# Designing a minibinder against ribosomal protein bS20

The surface this binder covers is formed by helices of bS20, a protein of the small ribosomal subunit, here from Gammaproteobacteria. Arginines and lysines are plentiful on it, interspersed with aliphatic side chains and a few other polar groups. The binder is a helical miniprotein of 72 residues.

Target sequence: MANTKQAKKRVRQAEKSRQHNASYRSMMRTYIKRVVTAIEAGKATEADTAYQVALPIIDRMATRGFIHKNKAARHKSRLLARIRKLSPAESEASAA

Starting binder: GNELAEKLAEEAFEKLKEKKEEEGNMTKEEVRKLANEYIKEGKDYLKKNGYEKLEELFEILFDEKVDDLLNQ

The two are predicted to dock like this:
């Protein structure tokens, strides 16, 4: 009986975190899919635009602990490399 | 294109969960090692079948599922 209060608190916090995590995961998936779809279509500008939106989402997911930081960094790097292969000159313009 | 990567990631994740349940209680480290093996297998399958472009999407989707399972 003594641990019931702590158990209730942990259950409530877990439920709140689950709903929050699901929202961020869904958003990350949506934008990652948009980047990959644009890359498959060879649309460098669209891929870059979607990637720029995805970057802060991926970073936020890693900062909040929803994904491992090393994996988040790897995913960002691999996606950028694929986008740059489509249009190297365009990636320089995007930096402006 | 994206559907194949999603199906493969879900299939690999189901296999991971089944193995975890069969072993009783795998540690997080053991689950991560097995997950890395499934990543290699899935990427090899995609490469052999001409879907190399989907390797990154597959890995991202699978990693998300594994991290969610381990509550990273």
């Amino acid at each position: 009986m003594a641990n019931t209060k702590q158990a209730k608190k942990r259950v409530r916090q877990a439920e709140k975190s689950r709903q929050h995590n699901a929202s961020y995961r869904s958003m990350m998936r949506t934008y990652i899919k948009r980047v990959v779809t644009a890359i498959e279509a060879g649309k460098a500008t669209e891929a870059d635009t979607a990637y720029q939106v995805a970057l802060p989402i991926i970073d936020r997911m890693a900062t909040r602990g929803f994904i491992h930081k090393n994996k988040a960094a790897r995913h960002k790097s691999r996606l950028l490399a694929r986008i740059r292969k489509l249009s190297p000159a365009e990636s320089e313009a995007s930096a402006a | 294109g994206n559907e194949l990567a999603e199906k493969l990631a879900e299939e690999a994740f189901e296999k991971l969960k089944e193995k975890k349940e069969e072993e009783g209680n795998m540690t997080k480290e053991e689950v991560r090692k097995l997950a890395n093996e499934y990543i290699k297998e899935g990427k090899d399958y995609l490469k052999k079948n001409g879907y190399e472009k989907l390797e990154e999407l597959f890995e991202i989707l699978f990693d998300e599922k594994v991290d969610d399972l381990l509550n990273q």

Every structure and outcome below reflects how a prediction model sees the interface, and none is measured in a lab. Each mutant is made from the running best, initially the starting binder, and compared with it.

## 1. Ile60→Tyr

Ile60 sits in the binder's third helix. The model cannot place the starting binder with confidence, so this residue has no reliable contacts. The mutant ranks worse and is dropped. Its placement is also uncertain, so there is no structural explanation for how the larger aromatic side chain fares.

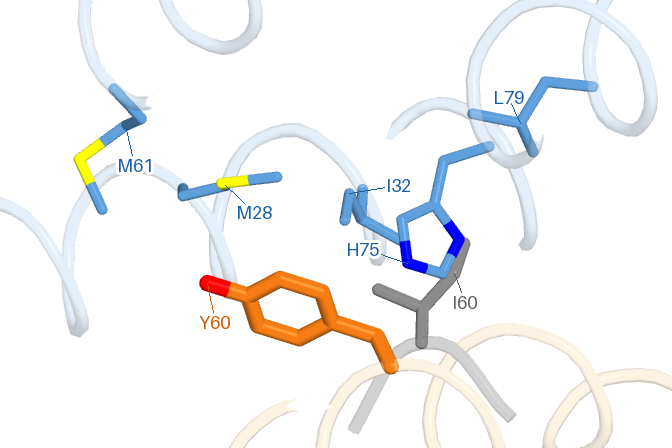
Ile60→Tyr, with the old side chain in gray, the new one in orange, and target residues including Met28, Ile32 and His75 in blue. Dashes in these pictures mark polar contacts in a single prediction; the description keeps to bonds found in a majority of the models.

## 2. Glu64→Gln and Asp67→Gln

Two acids in the binder's third helix, neither with a known partner, become neutral amides. Predicted affinity decreases, and the starting binder stays. No dependable pose emerges. Losing negative charge may be unhelpful against such a basic target, though that is an inference from composition alone.

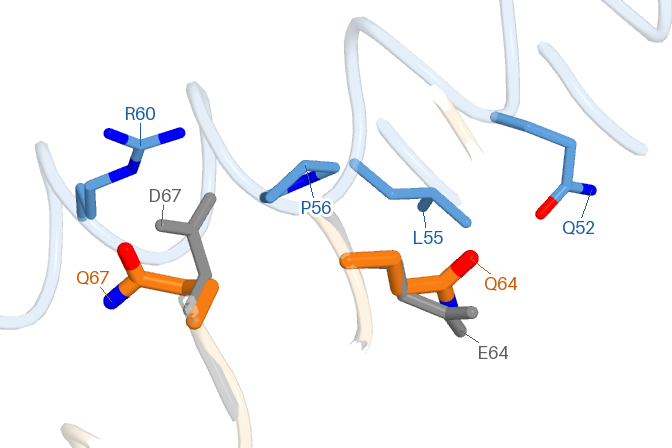
Glu64→Gln and Asp67→Gln near target Gln52, Leu55, Pro56 and Arg60, with the old binder laid onto the new pose.

## 3. Leu57→Ile and Gln72→Asn

Binder Leu57, in the third helix, becomes its β-branched isomer, and the terminal Gln72 is shortened. Neither has assignable contacts. The result is a poorer predicted binder and is set aside. Isoleucine favors helices less than leucine does, but with the docking unresolved, the cause remains open.

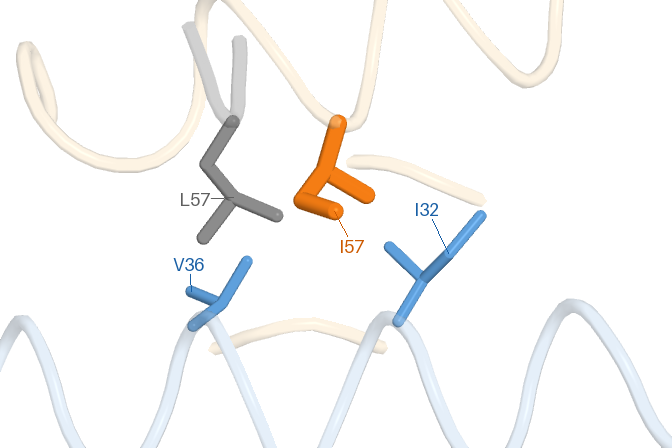
Leu57→Ile beside target Ile32 and Val36.

## 4. Glu56→Asp and Asp68→Ala

One acid in the binder's third helix is shortened and another removed, both at positions with no established partners. This mutant is predicted to bind worse, so neither replacement is kept. It has no trustworthy pose, and the two effects cannot be separated.

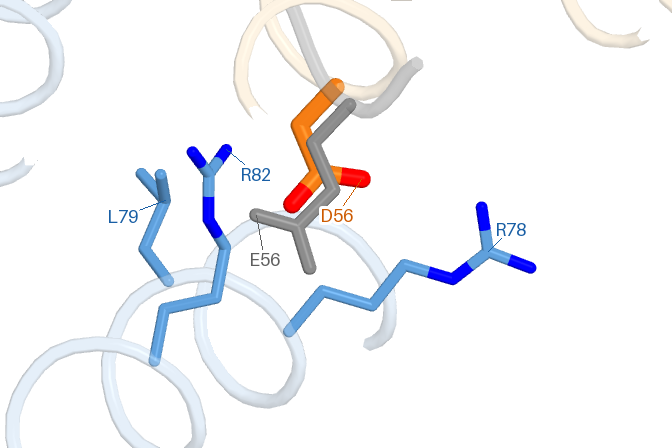
Glu56→Asp with target Arg78, Leu79 and Arg82.

## 5. Glu59→Thr

Binder Glu59, another third-helix acid whose contacts are undefined, becomes threonine. By the model, the mutant is less likely to bind, and it is discarded. Its position on the target remains unclear. Either the lost charge or threonine's lower helix propensity could contribute.

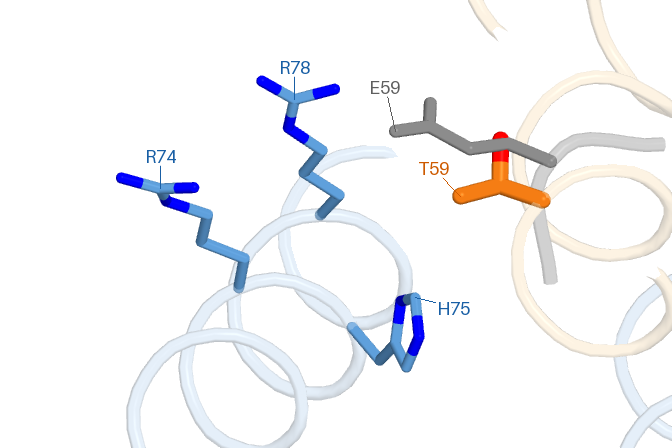
Glu59→Thr with target Arg74, His75 and Arg78.

## 6. Glu6→Asp, Leu61→Phe and Asp67→Asn

These replacements shorten an acid in the binder's first helix, and add a ring and remove a charge in the third. None of the old residues has a reliable partner. The combination ranks worse, leaving the starting binder in place. The model again settles on no pose that could explain the result.

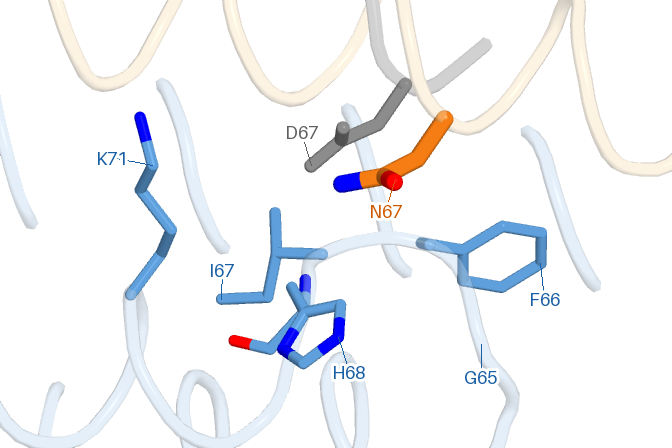
Asp67→Asn near target Phe66, Ile67, His68 and Lys71.

## 7. Asn2→Val

Binder Asn2, a polar residue without defined contacts at the start of the first helix, becomes a small hydrophobic one. Predicted affinity increases greatly, and this mutant becomes the running best.

The model now places the binder confidently, with Val2 resting against target Val36. As the only replacement, it earns the credit. A plausible reason is that valine can cover a nonpolar spot where an asparagine amide would be costly to bury, helping to fix the binder's orientation.

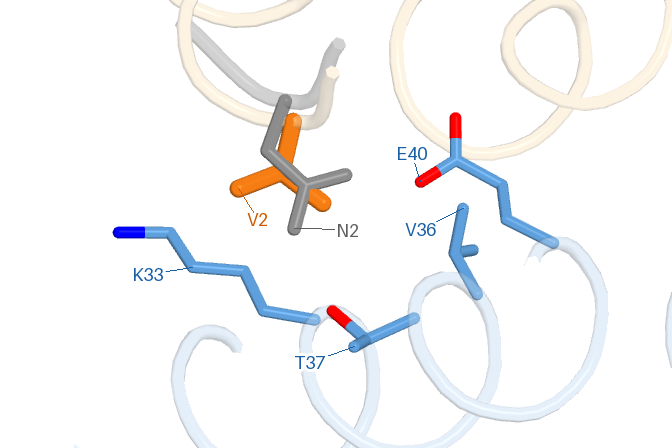
Asn2→Val among target Lys33, Val36, Thr37 and Glu40.

## 8. Glu6→Gln and Ile60→Met

In the running best, binder Glu6 lies against target Lys33 and forms a salt bridge with it, while binder Ile60 contacts target Ile32 and His75. The mutant is a far poorer predicted binder and is dropped.

The confident placement disappears. Glutamine cannot supply the charge for the salt bridge, and the longer, more flexible methionine may fit less well than a compact branched residue. Either or both could be responsible.

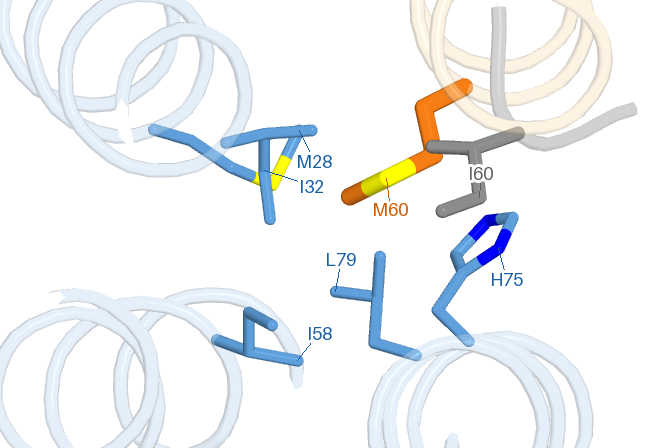
Ile60→Met with target Met28, Ile32, His75 and Leu79.

## 9. Gly1→Ser and Asp67→Glu

Gly1, at the binder's N-terminus, only grazes target Glu40, and binder Asp67 makes marginal contact with target Phe66 and Ile67. The mutant is predicted to bind better, and both replacements carry forward.

The new residues themselves do little: Ser1 still grazes Glu40, and Glu67 brushes Phe66. Elsewhere, however, target Arg25 gains a salt bridge from binder Glu64 and packing from binder Asp68. The benefit may therefore be indirect, through better seating of the end of the third helix.

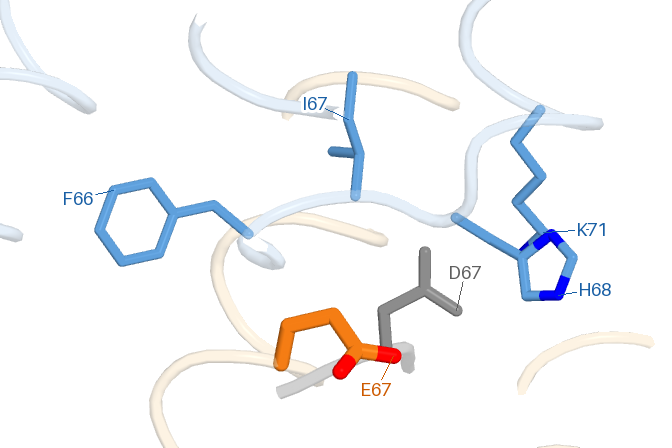
Asp67→Glu near target Phe66, Ile67, His68 and Lys71.

## 10. Lys53→Arg and Asp68→Ser

In the binder's third helix, Lys53 leans on target Ile39, and Asp68 both packs and pairs its charge with target Arg25. Predicted affinity decreases, so the running best is unchanged.

Arg53 lies against target Glu40, while Ser68 only skims target Arg25 and Phe66. The lost salt bridge is a reasonable suspect, although the arginine's own effect is not isolated.

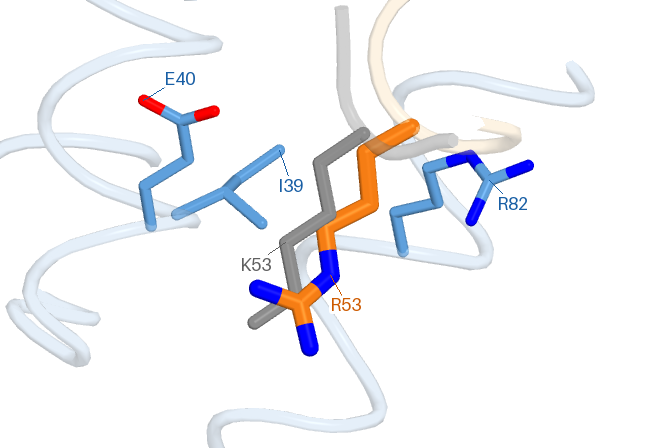
Lys53→Arg with target Ile39, Glu40 and Arg82.

## 11. Lys53→Tyr, Glu55→Asp and Glu56→Asp

All three positions are in the binder's third helix. Lys53 contacts target Ile39, and Glu55 just reaches target Arg82. Glu56 hydrogen-bonds to target His75 and nestles against His75, Arg78 and Leu79. The mutant ranks better and takes over as the running best.

Tyr53 covers target Val36 and Glu40 and hydrogen-bonds to the latter. Asp55 forms salt bridges with Arg78 and Arg82, and Asp56 keeps its predecessor's contacts while adding a salt bridge to Arg78. A like-charge approach between binder Lys43 and target Arg78 disappears, as does the packing of binder Asp68 against target Arg25.

Tyrosine plausibly suits a spot that is part nonpolar and part polar, and shorter acids may meet the arginines more neatly. Glu56→Asp also appears in mutant 4, which ranks worse, so it cannot be called beneficial by itself.

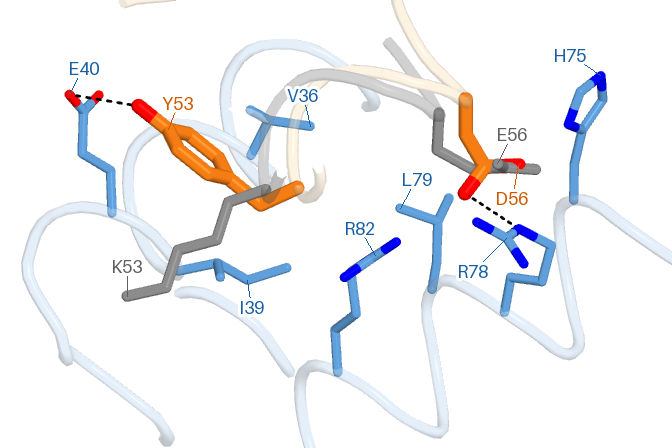
Glu56→Asp and Lys53→Tyr with target Val36, Glu40, His75, Arg78 and Arg82.

## 12. Glu29→Asp, Asn36→Glu and Ile60→Val

In the binder's second helix, Glu29 has no lasting contact with the target and Asn36 scarcely reaches target Lys71. Binder Ile60 sits against target Ile32 and His75. This is a better predicted binder, and all three replacements are retained.

Glu36 forms a salt bridge with Lys71, Val60 fits against target Met28, Arg29 and His75, and Asp29 remains without a steady partner. Binder Val2 gains packing with target Thr37, and binder Glu67 with target Arg25. In exchange, binder Glu6 loses its packing against target Lys33, and binder Glu64 its salt bridge to Arg25. The new charge pair and a slight resettling around the smaller valine are both credible causes.

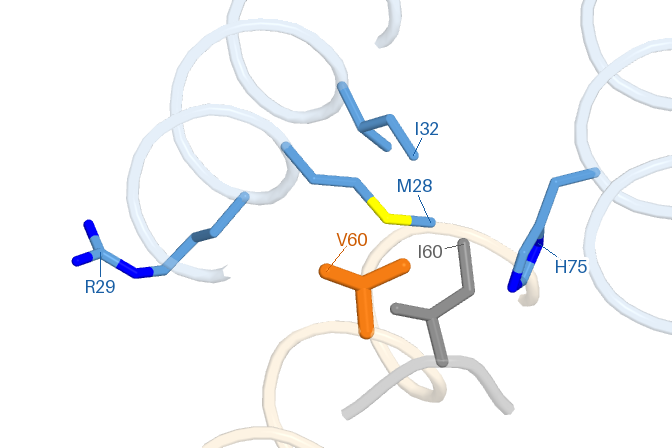
Ile60→Val among target Met28, Arg29, Ile32 and His75.

## 13. Ala12→Ser

Ala12, in the binder's first helix, makes no persistent contact with the target. Predicted affinity is essentially unchanged, and the running best keeps alanine. Serine finds no partner either, which probably explains why the added hydroxyl matters so little.

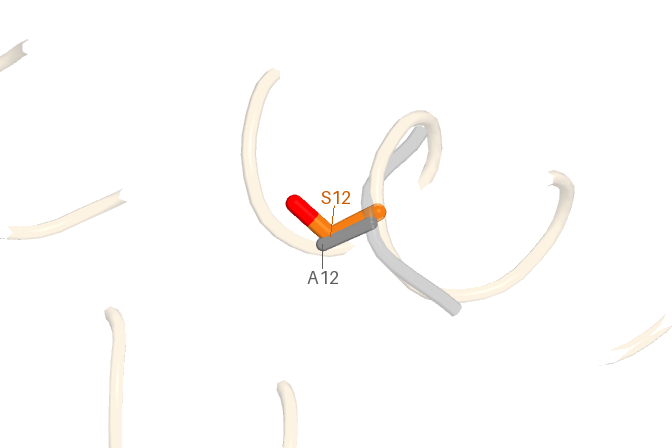
Ala12→Ser, with no target residue near enough to be drawn.

## 14. Glu6→Arg, Asp56→Arg and Val60→Ser

Binder Glu6 pairs with target Lys33. Binder Asp56 hydrogen-bonds to target His75 and lies against His75, Arg78 and Leu79, while binder Val60 contacts target Met28, Arg29 and His75. The model finds this mutant far less likely to bind, and it is discarded.

No reliable pose survives. Two charge reversals facing basic residues probably cause repulsion, and serine gives up nonpolar packing, but their individual shares are unknown.

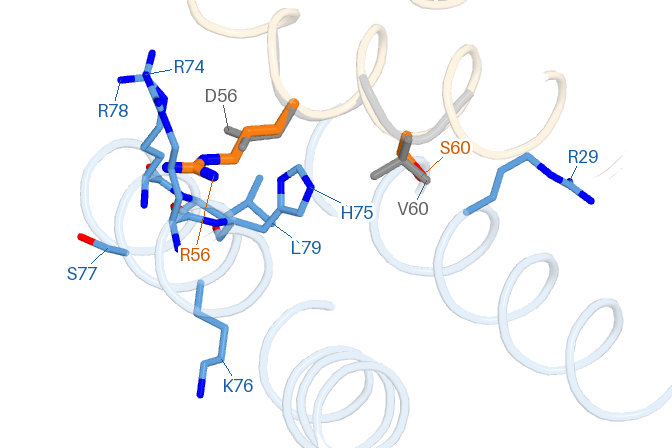
Asp56→Arg and Val60→Ser near target Arg29, His75, Arg78 and Leu79, with the mutant laid onto the earlier design's pose.

## 15. Ser1→Asp, Glu6→Asp and Asp56→Ile

Binder Ser1 has a backbone hydrogen bond to target Glu40, and binder Glu6 pairs with target Lys33. Binder Asp56 sits among target His75, Arg78 and Leu79, hydrogen-bonded to the histidine. Predicted affinity decreases sharply, and nothing is kept.

Asp6 preserves the salt bridge, but Asp1 loses steady contact, perhaps repelled by Glu40. Ile56 packs against target Arg78, Leu79 and Arg82 without the bond to His75. Binder Val2 and Tyr53 lose their packing with target Thr37 and Val36, respectively, and binder Glu52 loses its backbone hydrogen bond to Arg82.

New contacts do appear, from binder Arg32, Glu59 and Val60 to target His68, Arg78 and Ile32, respectively. The interface seems to shift, with gains that fail to offset the losses.

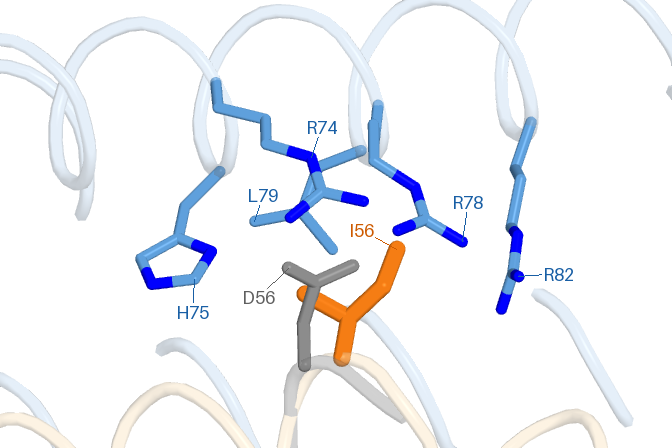
Asp56→Ile with target His75, Arg78, Leu79 and Arg82.

## 16. Glu67→Lys

Binder Glu67 rests against target Arg25, and this replacement reverses its charge. The mutant is predicted to bind worse, so glutamate stays.

Lys67 still contacts Arg25 and adds a hydrogen bond to the backbone of target Phe66, but binder Val60 loses its packing with target Met28. A positive charge beside arginine, together with that lost packing, probably outweighs the extra bond.

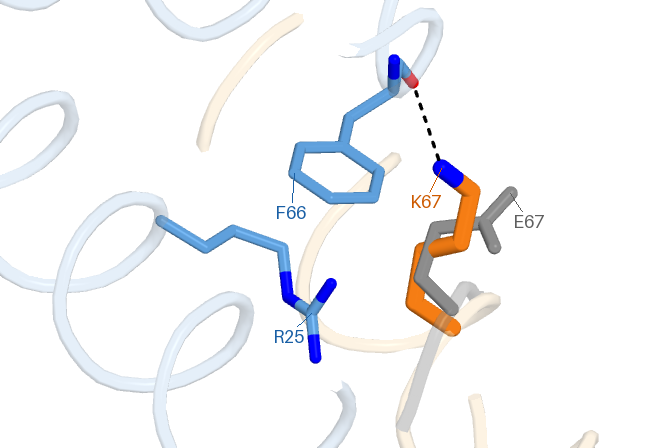
Glu67→Lys with target Arg25 and Phe66.

## 17. Glu36→Asp and Glu59→His

Binder Glu36 and Glu59 both form salt bridges with target Lys71, and Glu59 also lies along Lys71 and target His75. The mutant ranks far worse and is set aside.

The model can no longer dock it with confidence. Aspartate may be too short to reach the lysine, and histidine offers no negative charge, so together they could leave Lys71 poorly matched.

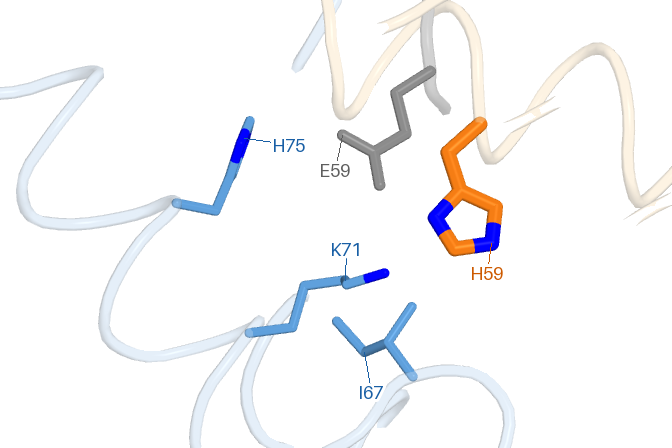
Glu59→His beside target Ile67, Lys71 and His75.

## 18. Glu52→Tyr, Asp56→Asn and Glu64→Lys

Along the binder's third helix, Glu52 has a backbone hydrogen bond to target Arg82, and Asp56 bonds to target His75 while touching Arg78 and Leu79. Glu64 lies against target Arg25 and Arg29, forming a salt bridge with the latter. This is a far poorer predicted binder, and the running best stands.

The pose becomes uncertain. Neutralizing Asp56 and placing lysine beside arginines probably spoil the charge match, while the tyrosine's role cannot be separated out.

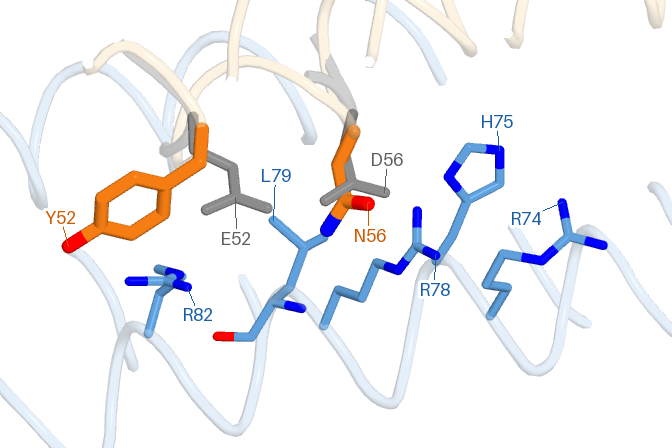
Asp56→Asn and Glu52→Tyr with target His75, Arg78, Leu79 and Arg82.

## What this target wants from a binder

The overall best is mutant 12, which ranks far better than the start and has a confidently predicted interface. It carries Gly1→Ser, Asn2→Val, Glu29→Asp, Asn36→Glu, Lys53→Tyr, Glu55→Asp, Glu56→Asp, Ile60→Val and Asp67→Glu.

Final sequence: SVELAEKLAEEAFEKLKEKKEEEGNMTKDEVRKLAEEYIKEGKDYLKKNGYEYLDDLFEVLFDEKVEDLLNQ

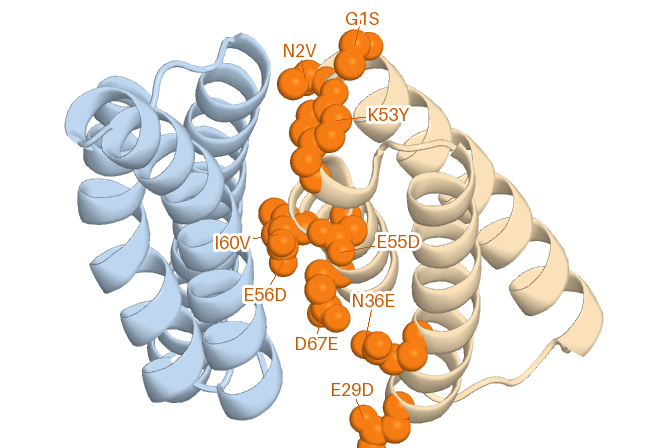
The whole final complex, with the target in pale blue, the binder in pale orange and the side chains that differ from the start as orange spheres.

The predictions favor a nonpolar strip bordered by acids, carried mostly by the binder's third helix. A small hydrophobic residue at binder position 2 has the clearest support, and Val2 ends up against target Lys33 and Thr37. Binder Tyr53, Leu57, Val60 and Leu61 cover the target helix from Met28 to Glu40, with tyrosine adding a hydrogen bond at that end.

Around this strip, the model favors carboxylates facing the target's basic residues. Binder Glu6 pairs with target Lys33, and binder Glu36, Glu59 and Asp63 with target Lys71. Binder Asp55 engages target Arg78 and Arg82, binder Asp56 hydrogen-bonds to target His75, and binder Glu64 pairs with target Arg29 while joining binder Glu67 against target Arg25. Binder Lys43 remains close to the like-charged target Arg74, a possible weakness that no mutant tests.

The predictions argue against neutralizing or reversing the interface acids, and against aromatic, long or polar side chains at binder position 60. Most of those warnings come from combined replacements or uncertain poses, so they are firmer as a pattern than for any single residue.